# Mutating a minibinder against a Mycobacteriales cytochrome c domain-containing protein

The target is a cytochrome c domain-containing protein from Mycobacteriales, and the sequence used here may be a single domain of it. Its binding site consists mostly of loops, with a few helix and strand residues.

Target sequence: MPGTDGLSVDRPAIDQTAQPHWMRTGYKYFPYAAWQSGQWWVLRLNHGFPEHDLYSLFVDGTAIADITGNPSDPSPLVASVASLKPYSDPADQPALDAETATKIVNTVARYVSYGSEHNDPCISCSGNHDAMTGS

Starting design, an 81-residue minibinder: MEIKIGNYVFEFRRIPIDEDSGSYTLEIRIRDKNGNVIMAMIFDNPEDIEKIVEFAKSQGISDKSVEQLKILLEAYLALLQ

In silico complex, binder last:
């Protein structure tokens, strides 16, 4: 079988010093997104927590990192996630308009299950497989 | 999973209740900076949050870190539903 090509593609670089302004999408499984550095950053809520981190970060549809927020983390990105609840209170974060939220979530909707971004979806994890389920 | 909160490490471990059903509960262990387990309990209801939070406060964990801990515990319970 042809394996991985002999070419190496650099992983997308993200600014670890970023402090995204997270906004609510209205979707249960991808509840937060932020416009950062010309890209949409999207958080998947991982229903397998604590076997997996509470969130996974996708940038323009590519999985970049698993994040459980920590307000004392030296990374402003990790610290920015610390106050995000799975089912946010509208008073805590502003909402994206519905059309924008739908477009963003559609780019990652196929990755609702933890590990599906690596073709290895977690079979034992609970949760709804429909990323477009509202929160 | 292990989560550092202040100078303590909170270890979250799923414990099987019934192998046939695949049901689990959560055990939380708290380790001090030397690795000693100073608290262990089964976490399965909202009242357990208060116990863990009060323990963390008694150990001098900052209000900011206690709020993070509370958010994570509430997230776990919410995800079970």
């Amino acid at each position: 079988m042809p394996g991985t090509d002999g070419l190496s593609v650099d992983r997308p670089a993200i600014d670890q010093t970023a402090q995204p302004h997270w906004m609510r999408t209205g979707y249960k499984y991808f509840p937060y997104a932020a416009w950062q550095s010309g890209q949409w950053w999207v958080l998947r809520l991982n229903h397998g927590f604590p076997e997996h981190d509470l969130y996974s970060l996708f940038v323009d549809g590519t999985a970049i990192a698993d994040i459980t927020g920590n307000p004392s983390d030296p990374s402003p990105l990790v610290a920015s996630v610390a106050s995000l609840k799975p089912y946010s209170d509208p008073a805590d974060q502003p909402a994206l308009d519905a059309e924008t939220a739908t477009k963003i979530v559609n780019t990652v909707a196929r990755y609702v299950s933890y590990g599906s971004e690596h073709n290895d979806p977690c079979i034992s994890c609970s949760g709804n497989h429909d990323a477009m389920t509202g929160s | 999973m292990e989560i550092k909160i202040g100078n303590y490490v909170f270890e979250f471990r799923r414990i099987p209740i019934d192998e046939d059903s695949g049901s689990y509960t959560l055990e939380i262990r708290i380790r001090d900076k030397n690795g000693n387990v100073i608290m262990a309990m089964i976490f399965d209801n909202p009242e357990d949050i208060e116990k863990i939070v009060e323990f963390a406060k008694s150990q001098g964990i900052s209000d900011k870190s206690v709020e993070q801990l509370k958010i994570l515990l509430e997230a776990y319970l919410a995800l079970l539903q």

At the start, the binder's strands meet the target around F49, P50 and E51. Its second helix runs from target P71, past F49 and K85, to H47 and Y87. All structures and effects on binding described here come from a structure prediction model, and none from a laboratory test. Each trial is made on the best design so far.

## Trial 1: A75M

Following A75M, the target is predicted to be bound about as well as by the starting design. Binder A75, on the second helix, rests against target L54 and P86. Methionine keeps those contacts and reaches target Y87, while binder E67 gains a salt bridge to target K85. There seems to be room for a longer side chain, but the added contacts bring no clear benefit, and alanine stays.

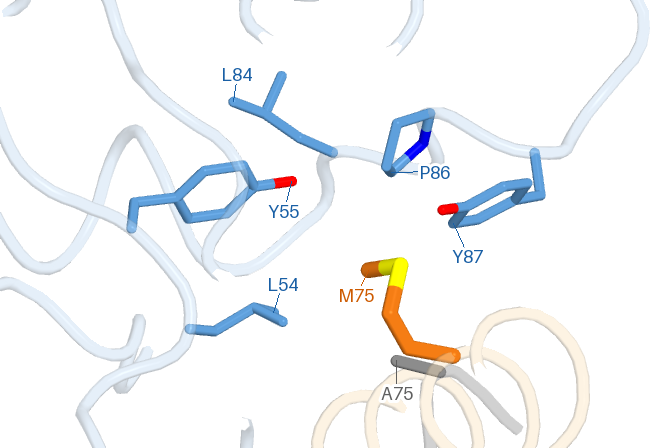
A75M, with the old side chain in gray, the new one in orange, and target L54, Y55, L84, P86 and Y87 in blue. The close-ups each come from a single predicted structure, whose polar contacts are dashed; the description keeps to bonds found in a majority of the models.

## Trial 2: I71K

The model suggests that I71K greatly hinders recognition of the target. Binder I71, on the second helix, lies against target S83 and K85. With lysine there, the binder can no longer be placed reliably. A likely reason is that a nonpolar contact gives way to a positive charge beside the positive target K85. The mutation is dropped.

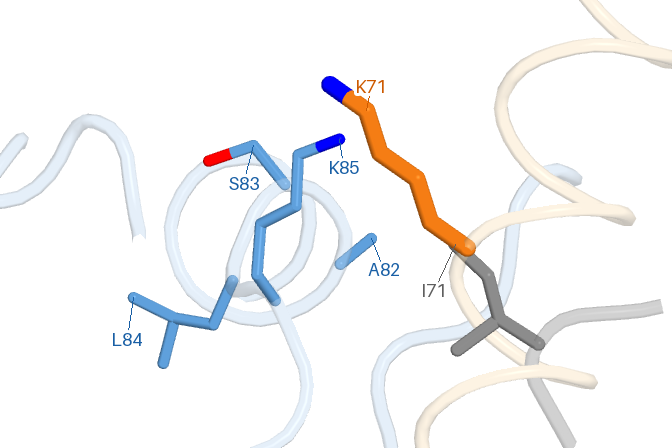
I71K beside target A82, S83, L84 and K85.

## Trial 3: L79I

With L79I, predicted binding moves upward. Binder L79, near the end of the second helix, touches target L45, H47 and F49, and isoleucine has the same partners. Binder E74 also gains a hydrogen bond to target Y87. Isoleucine branches closer to the backbone, a shape that may suit this largely nonpolar patch or shift the helix a little. L79I is carried forward.

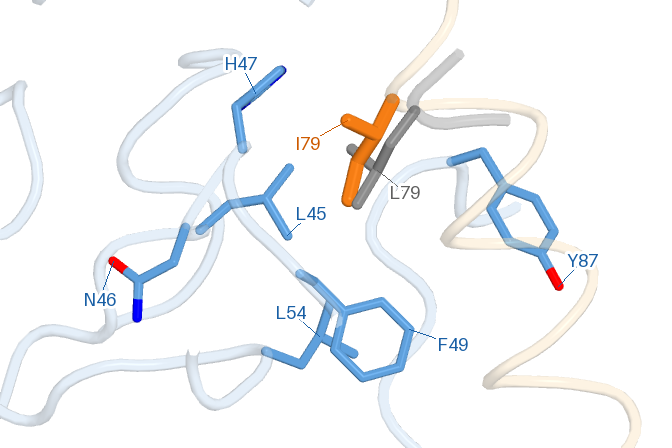
L79I with target L45, H47, F49 and Y87 among its neighbours.

## Trial 4: Q68F

Relative to the best design so far, Q68F strengthens the modelled association with the target. Binder Q68, on the second helix, hydrogen-bonds to the backbone of target G69 and leans on target P71. Phenylalanine gives up that bond but spreads across target G69, N70, P71 and A82. Binder R14 also gains a backbone hydrogen bond to target E51. A broad ring against proline and alanine plausibly outweighs the lost polar contact. Q68F is kept alongside L79I.

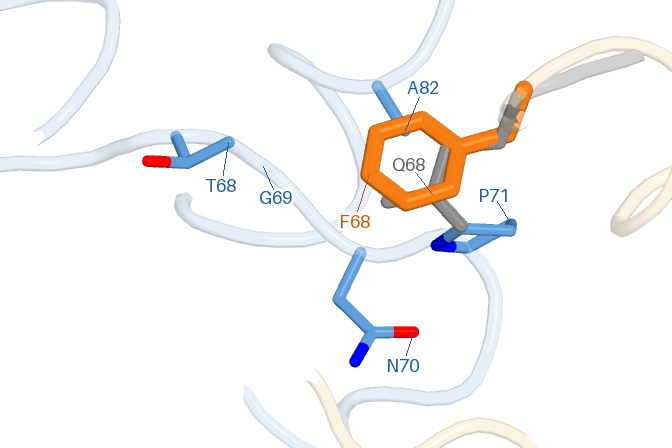
Q68F beside target T68, G69, N70, P71 and A82.

## Trial 5: K4Q

After K4Q, the target is expected to be bound about as well as by the best design so far. Binder K4, on the first strand, makes a backbone hydrogen bond to target N70, and glutamine does the same. A bond made through the main chain probably depends little on the side chain. The mutation is not kept.

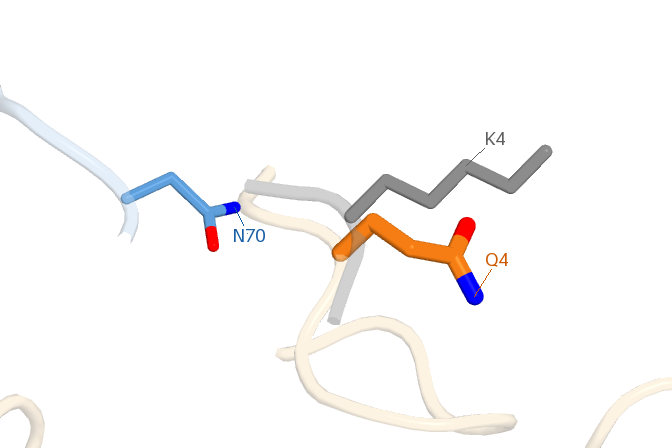
K4Q next to target N70.

## Trial 6: F12L/I71T/A75T

The model suggests that F12L/I71T/A75T leaves recognition of the target about the same. On the binder's second strand, F12 touches target P50, and leucine reaches target F49 as well. Binder T71 keeps target K85 but loses S83, while binder T75 adds target Y87 to L54 and P86. The backbone hydrogen bond from binder R14 to target E51 disappears. Gains and losses may cancel, or each may be small. None of these mutations is retained from this trial.

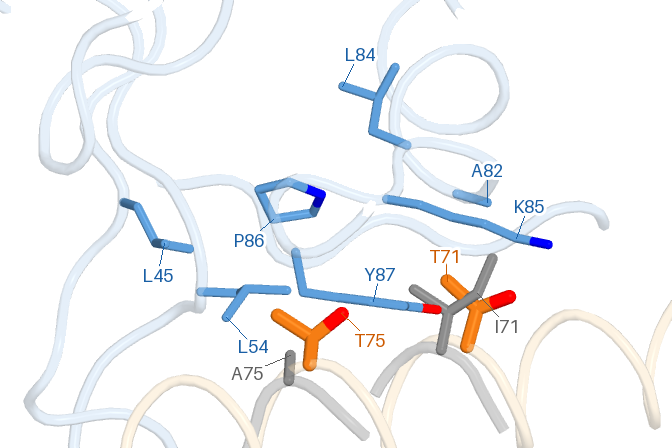
A75T and I71T near target L54, K85, P86 and Y87.

## Trial 7: K4Q/I71T/Y76F

With K4Q/I71T/Y76F, predicted binding goes down. Binder Q4 keeps the backbone bond to target N70, but binder T71 only grazes target L84, K85 and P86. Binder Y76, on the second helix, lies against target F49 and P50, whereas phenylalanine merely brushes F49. Binder R14 again loses its backbone bond to target E51.

K4Q and I71T each appear in an earlier neutral trial, so suspicion falls on the loss of the tyrosine hydroxyl, although Y76F is not tested alone. The set is dropped.

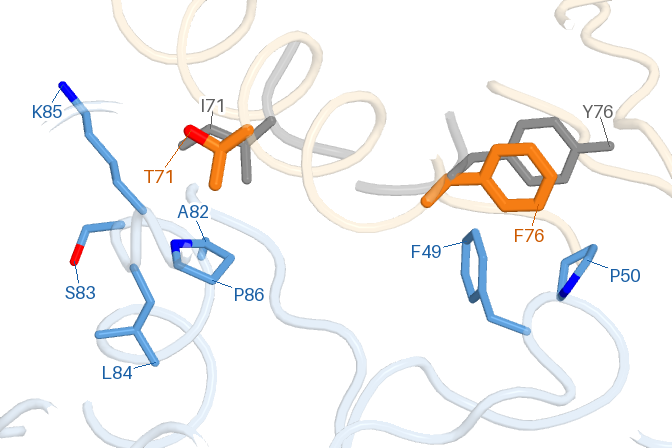
I71T and Y76F near target F49, P50, L84, K85 and P86.

## Trial 8: F12Y

Compared with the best design so far, F12Y greatly weakens the computed association. Both rings at binder position 12 sit against target P50, so the contacts do not explain the loss. One possibility is that the added hydroxyl has no room or no hydrogen-bond partner. Phenylalanine stays.

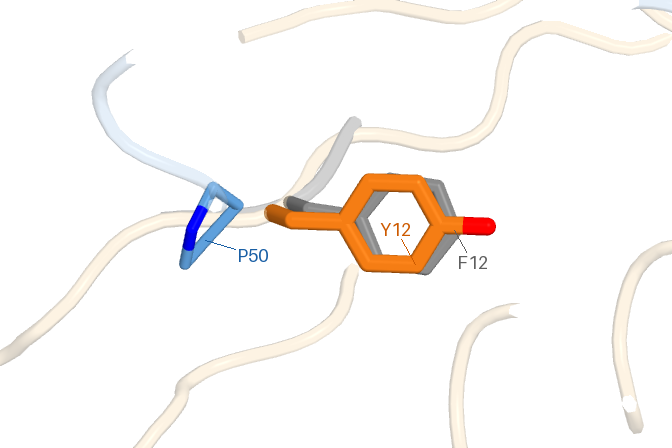
F12Y next to target P50.

## Trial 9: F12Y/R13Y/L72V

Following F12Y/R13Y/L72V, the target is predicted to be bound far less well than by the best design so far. Binder Y12 still meets target P50. Binder R13 skims target P50 and E51, while tyrosine there finds no lasting partner. On the second helix, binder L72 spans target F49 and T68, but the shorter valine reaches only F49. Binder R14 loses both its packing and its backbone bond with target E51.

F12Y alone already gives a large predicted loss, so the cost of the other mutations cannot be separated. All are discarded.

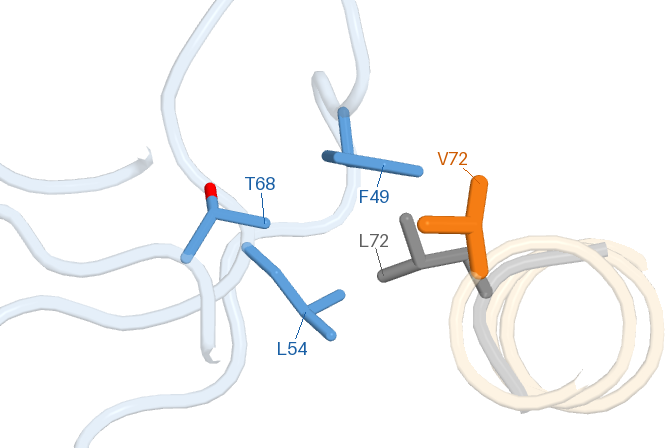
L72V beside target F49, L54 and T68.

## Trial 10: L72D

The model suggests that L72D severely hinders recognition of the target. Leucine at binder position 72 covers target F49 and T68, and with aspartate no dependable arrangement of the complex emerges. Burying a short, charged side chain against an aromatic ring is probably costly, since it must shed water and gets little in return. Leucine stays.

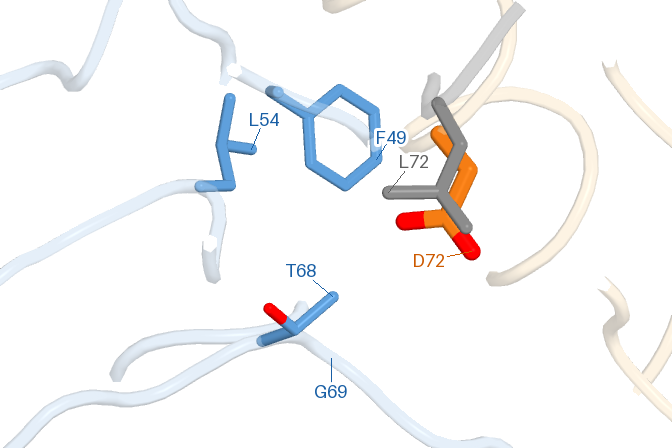
L72D beside target F49, L54, T68 and G69.

## Trial 11: K4D/I71V/A75S

With K4D/I71V/A75S, predicted binding holds about level. Binder D4 keeps the backbone bond to target N70 despite the reversed charge. Binder V71 retains target K85 but not S83, and binder S75 meets target L54 and P86 as alanine does. These positions appear to tolerate the changes, at least together. The set is not carried forward.

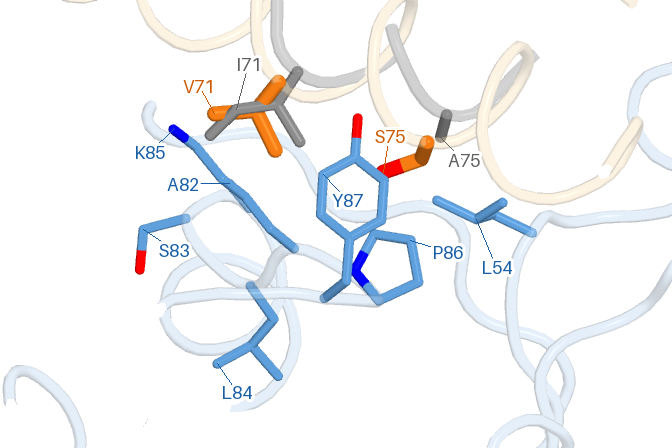
I71V and A75S near target L54, S83, K85 and P86.

## Trial 12: E67P

Relative to the best design so far, E67P sharply weakens the modelled association. Binder E67 has only a glancing contact with target K85 in this design, and proline makes no consistent contact. So small a change at the interface seems unlikely to account for the result. Proline lacks the backbone NH that a helix needs, so it may distort the second helix just ahead of binder F68, I71 and L72. The mutation is dropped.

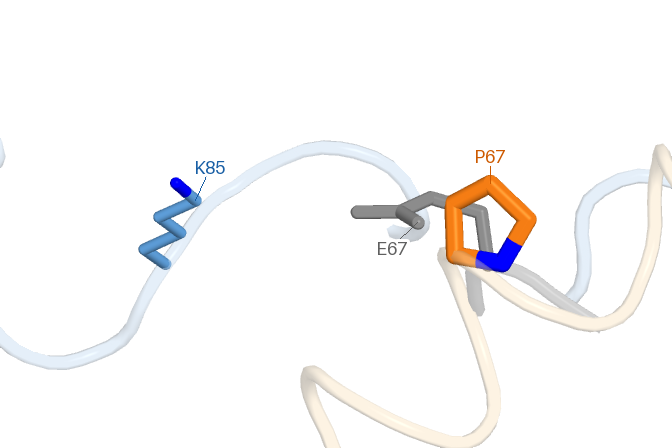
E67P next to target K85.

## Trial 13: L72T

After L72T, the target is expected to be bound much less well than by the best design so far. Threonine at binder position 72 keeps target F49 but loses target T68, as valine does in trial 9. It is shorter than leucine, more polar and less suited to a helix, and any of these could contribute. Leucine again stays.

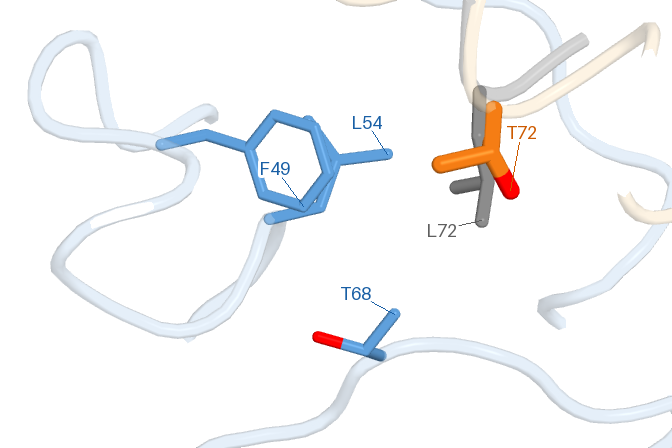
L72T beside target F49, L54 and T68.

## Trial 14: L26M/K64A/A75T

The model suggests that L26M/K64A/A75T enhances recognition of the target. On the third strand, binder M26 touches target P50 as leucine does. On the second helix, binder K64 rests on target P71, which alanine hardly reaches. Binder T75 keeps target L54 and P86, while binder Y76 loses its contact with target P50.

The contacts do not explain the gain. Flexible methionine may settle better against the proline, or threonine may fill its space more fully, but no mutation is isolated, and A75T also appears in the neutral trial 6. All three are carried forward.

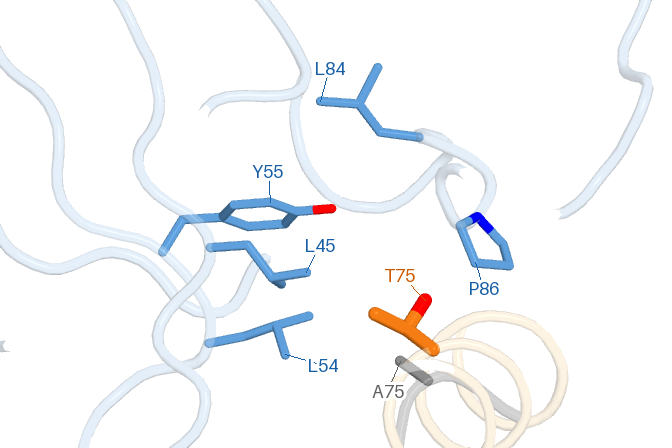
A75T beside target L45, L54, Y55, L84 and P86.

## Trial 15: M1P/F12L/I71T

With M1P/F12L/I71T, predicted binding falls steeply. Binder M1, at the start of the first strand, reaches target F49, D53 and T68, whereas proline touches only target P50. Binder L12 meets target F49 and P50, binder T71 exchanges target S83 for P86 while keeping K85, and binder Y76 regains target P50.

F12L and I71T are tolerated in trial 6, which makes M1P the likeliest cause, although the surrounding sequence differs and M1P is not tested alone. The set is dropped.

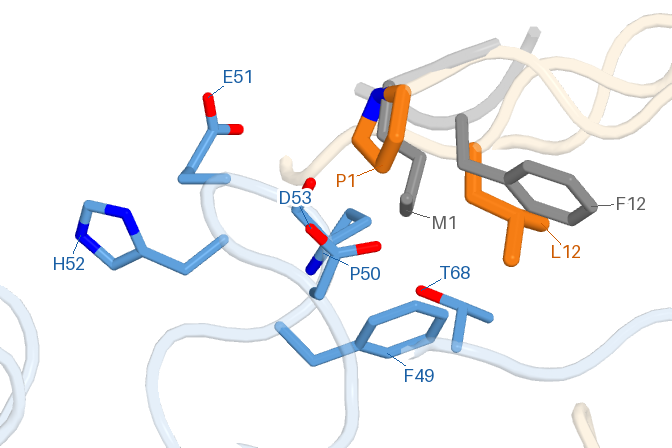
M1P and F12L near target F49, P50, D53 and T68.

## Trial 16: I17V

Compared with the best design so far, I17V leaves the computed association essentially unaltered. Binder position 17 lies in a loop, where neither side chain keeps contact with the target. Binder R14 picks up a contact with target P50, with no evident benefit. The mutation is not kept.

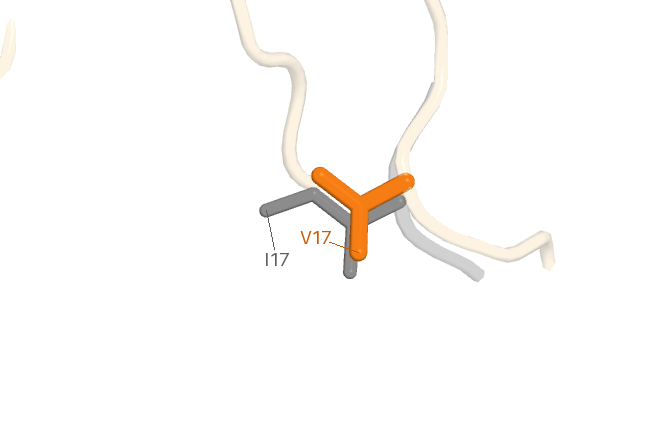
I17V, with no target residue close enough to be drawn.

## The overall best design

The best design comes from trial 14 and carries L26M/K64A/Q68F/A75T/L79I. It is predicted to bind far better than the starting design, and its interface is modelled with confidence.

Final sequence: MEIKIGNYVFEFRRIPIDEDSGSYTMEIRIRDKNGNVIMAMIFDNPEDIEKIVEFAKSQGISDASVEFLKILLETYLAILQ

Polar contacts accompany the nonpolar ones in this complex. Binder K4 and R14 make backbone hydrogen bonds to target N70 and E51 respectively, and R14 also bonds to the backbone of target S124. Binder E67 forms a salt bridge with target K85. Binder E74 lies near the like-charged target D89, a possible repulsion that no trial tests.

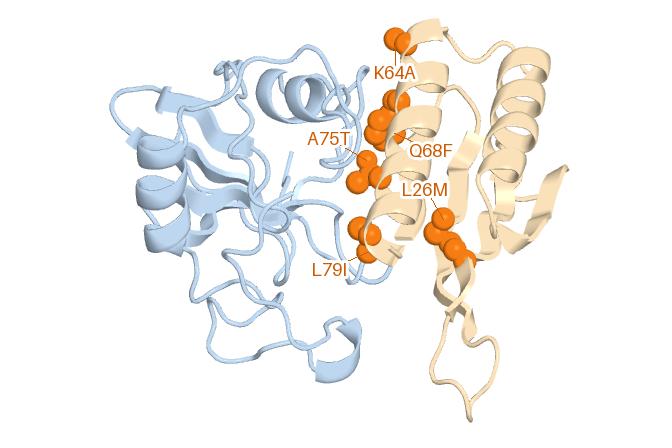
The whole final complex, with the target in pale blue, the binder in pale orange and the side chains that differ from the start as orange spheres.

## What this target wants from a binder

The predictions favor nonpolar cover over target F49 and P50, supplied by binder M1, F12, M26, L72 and Y76. Along the second helix they favor phenylalanine at binder position 68, against target G69, P71 and A82, and isoleucine at binder position 79, against target L45 and H47. These are the only gains traced to single mutations. Binder position 72 does best with leucine, and every variant with a shorter or more polar residue there fares far worse.

Other binder positions look more permissive. Position 71 suits an uncharged side chain such as isoleucine, position 75 accepts alanine, serine, threonine or methionine, and position 4 can vary, probably because it acts through its backbone.

On the binder, the predictions argue against lysine at 71, aspartate or threonine at 72, tyrosine at 12, and proline within the helix at 67. With less certainty, since these mutations appear only in combinations, they also favor keeping methionine over proline at position 1 and tyrosine over phenylalanine at position 76.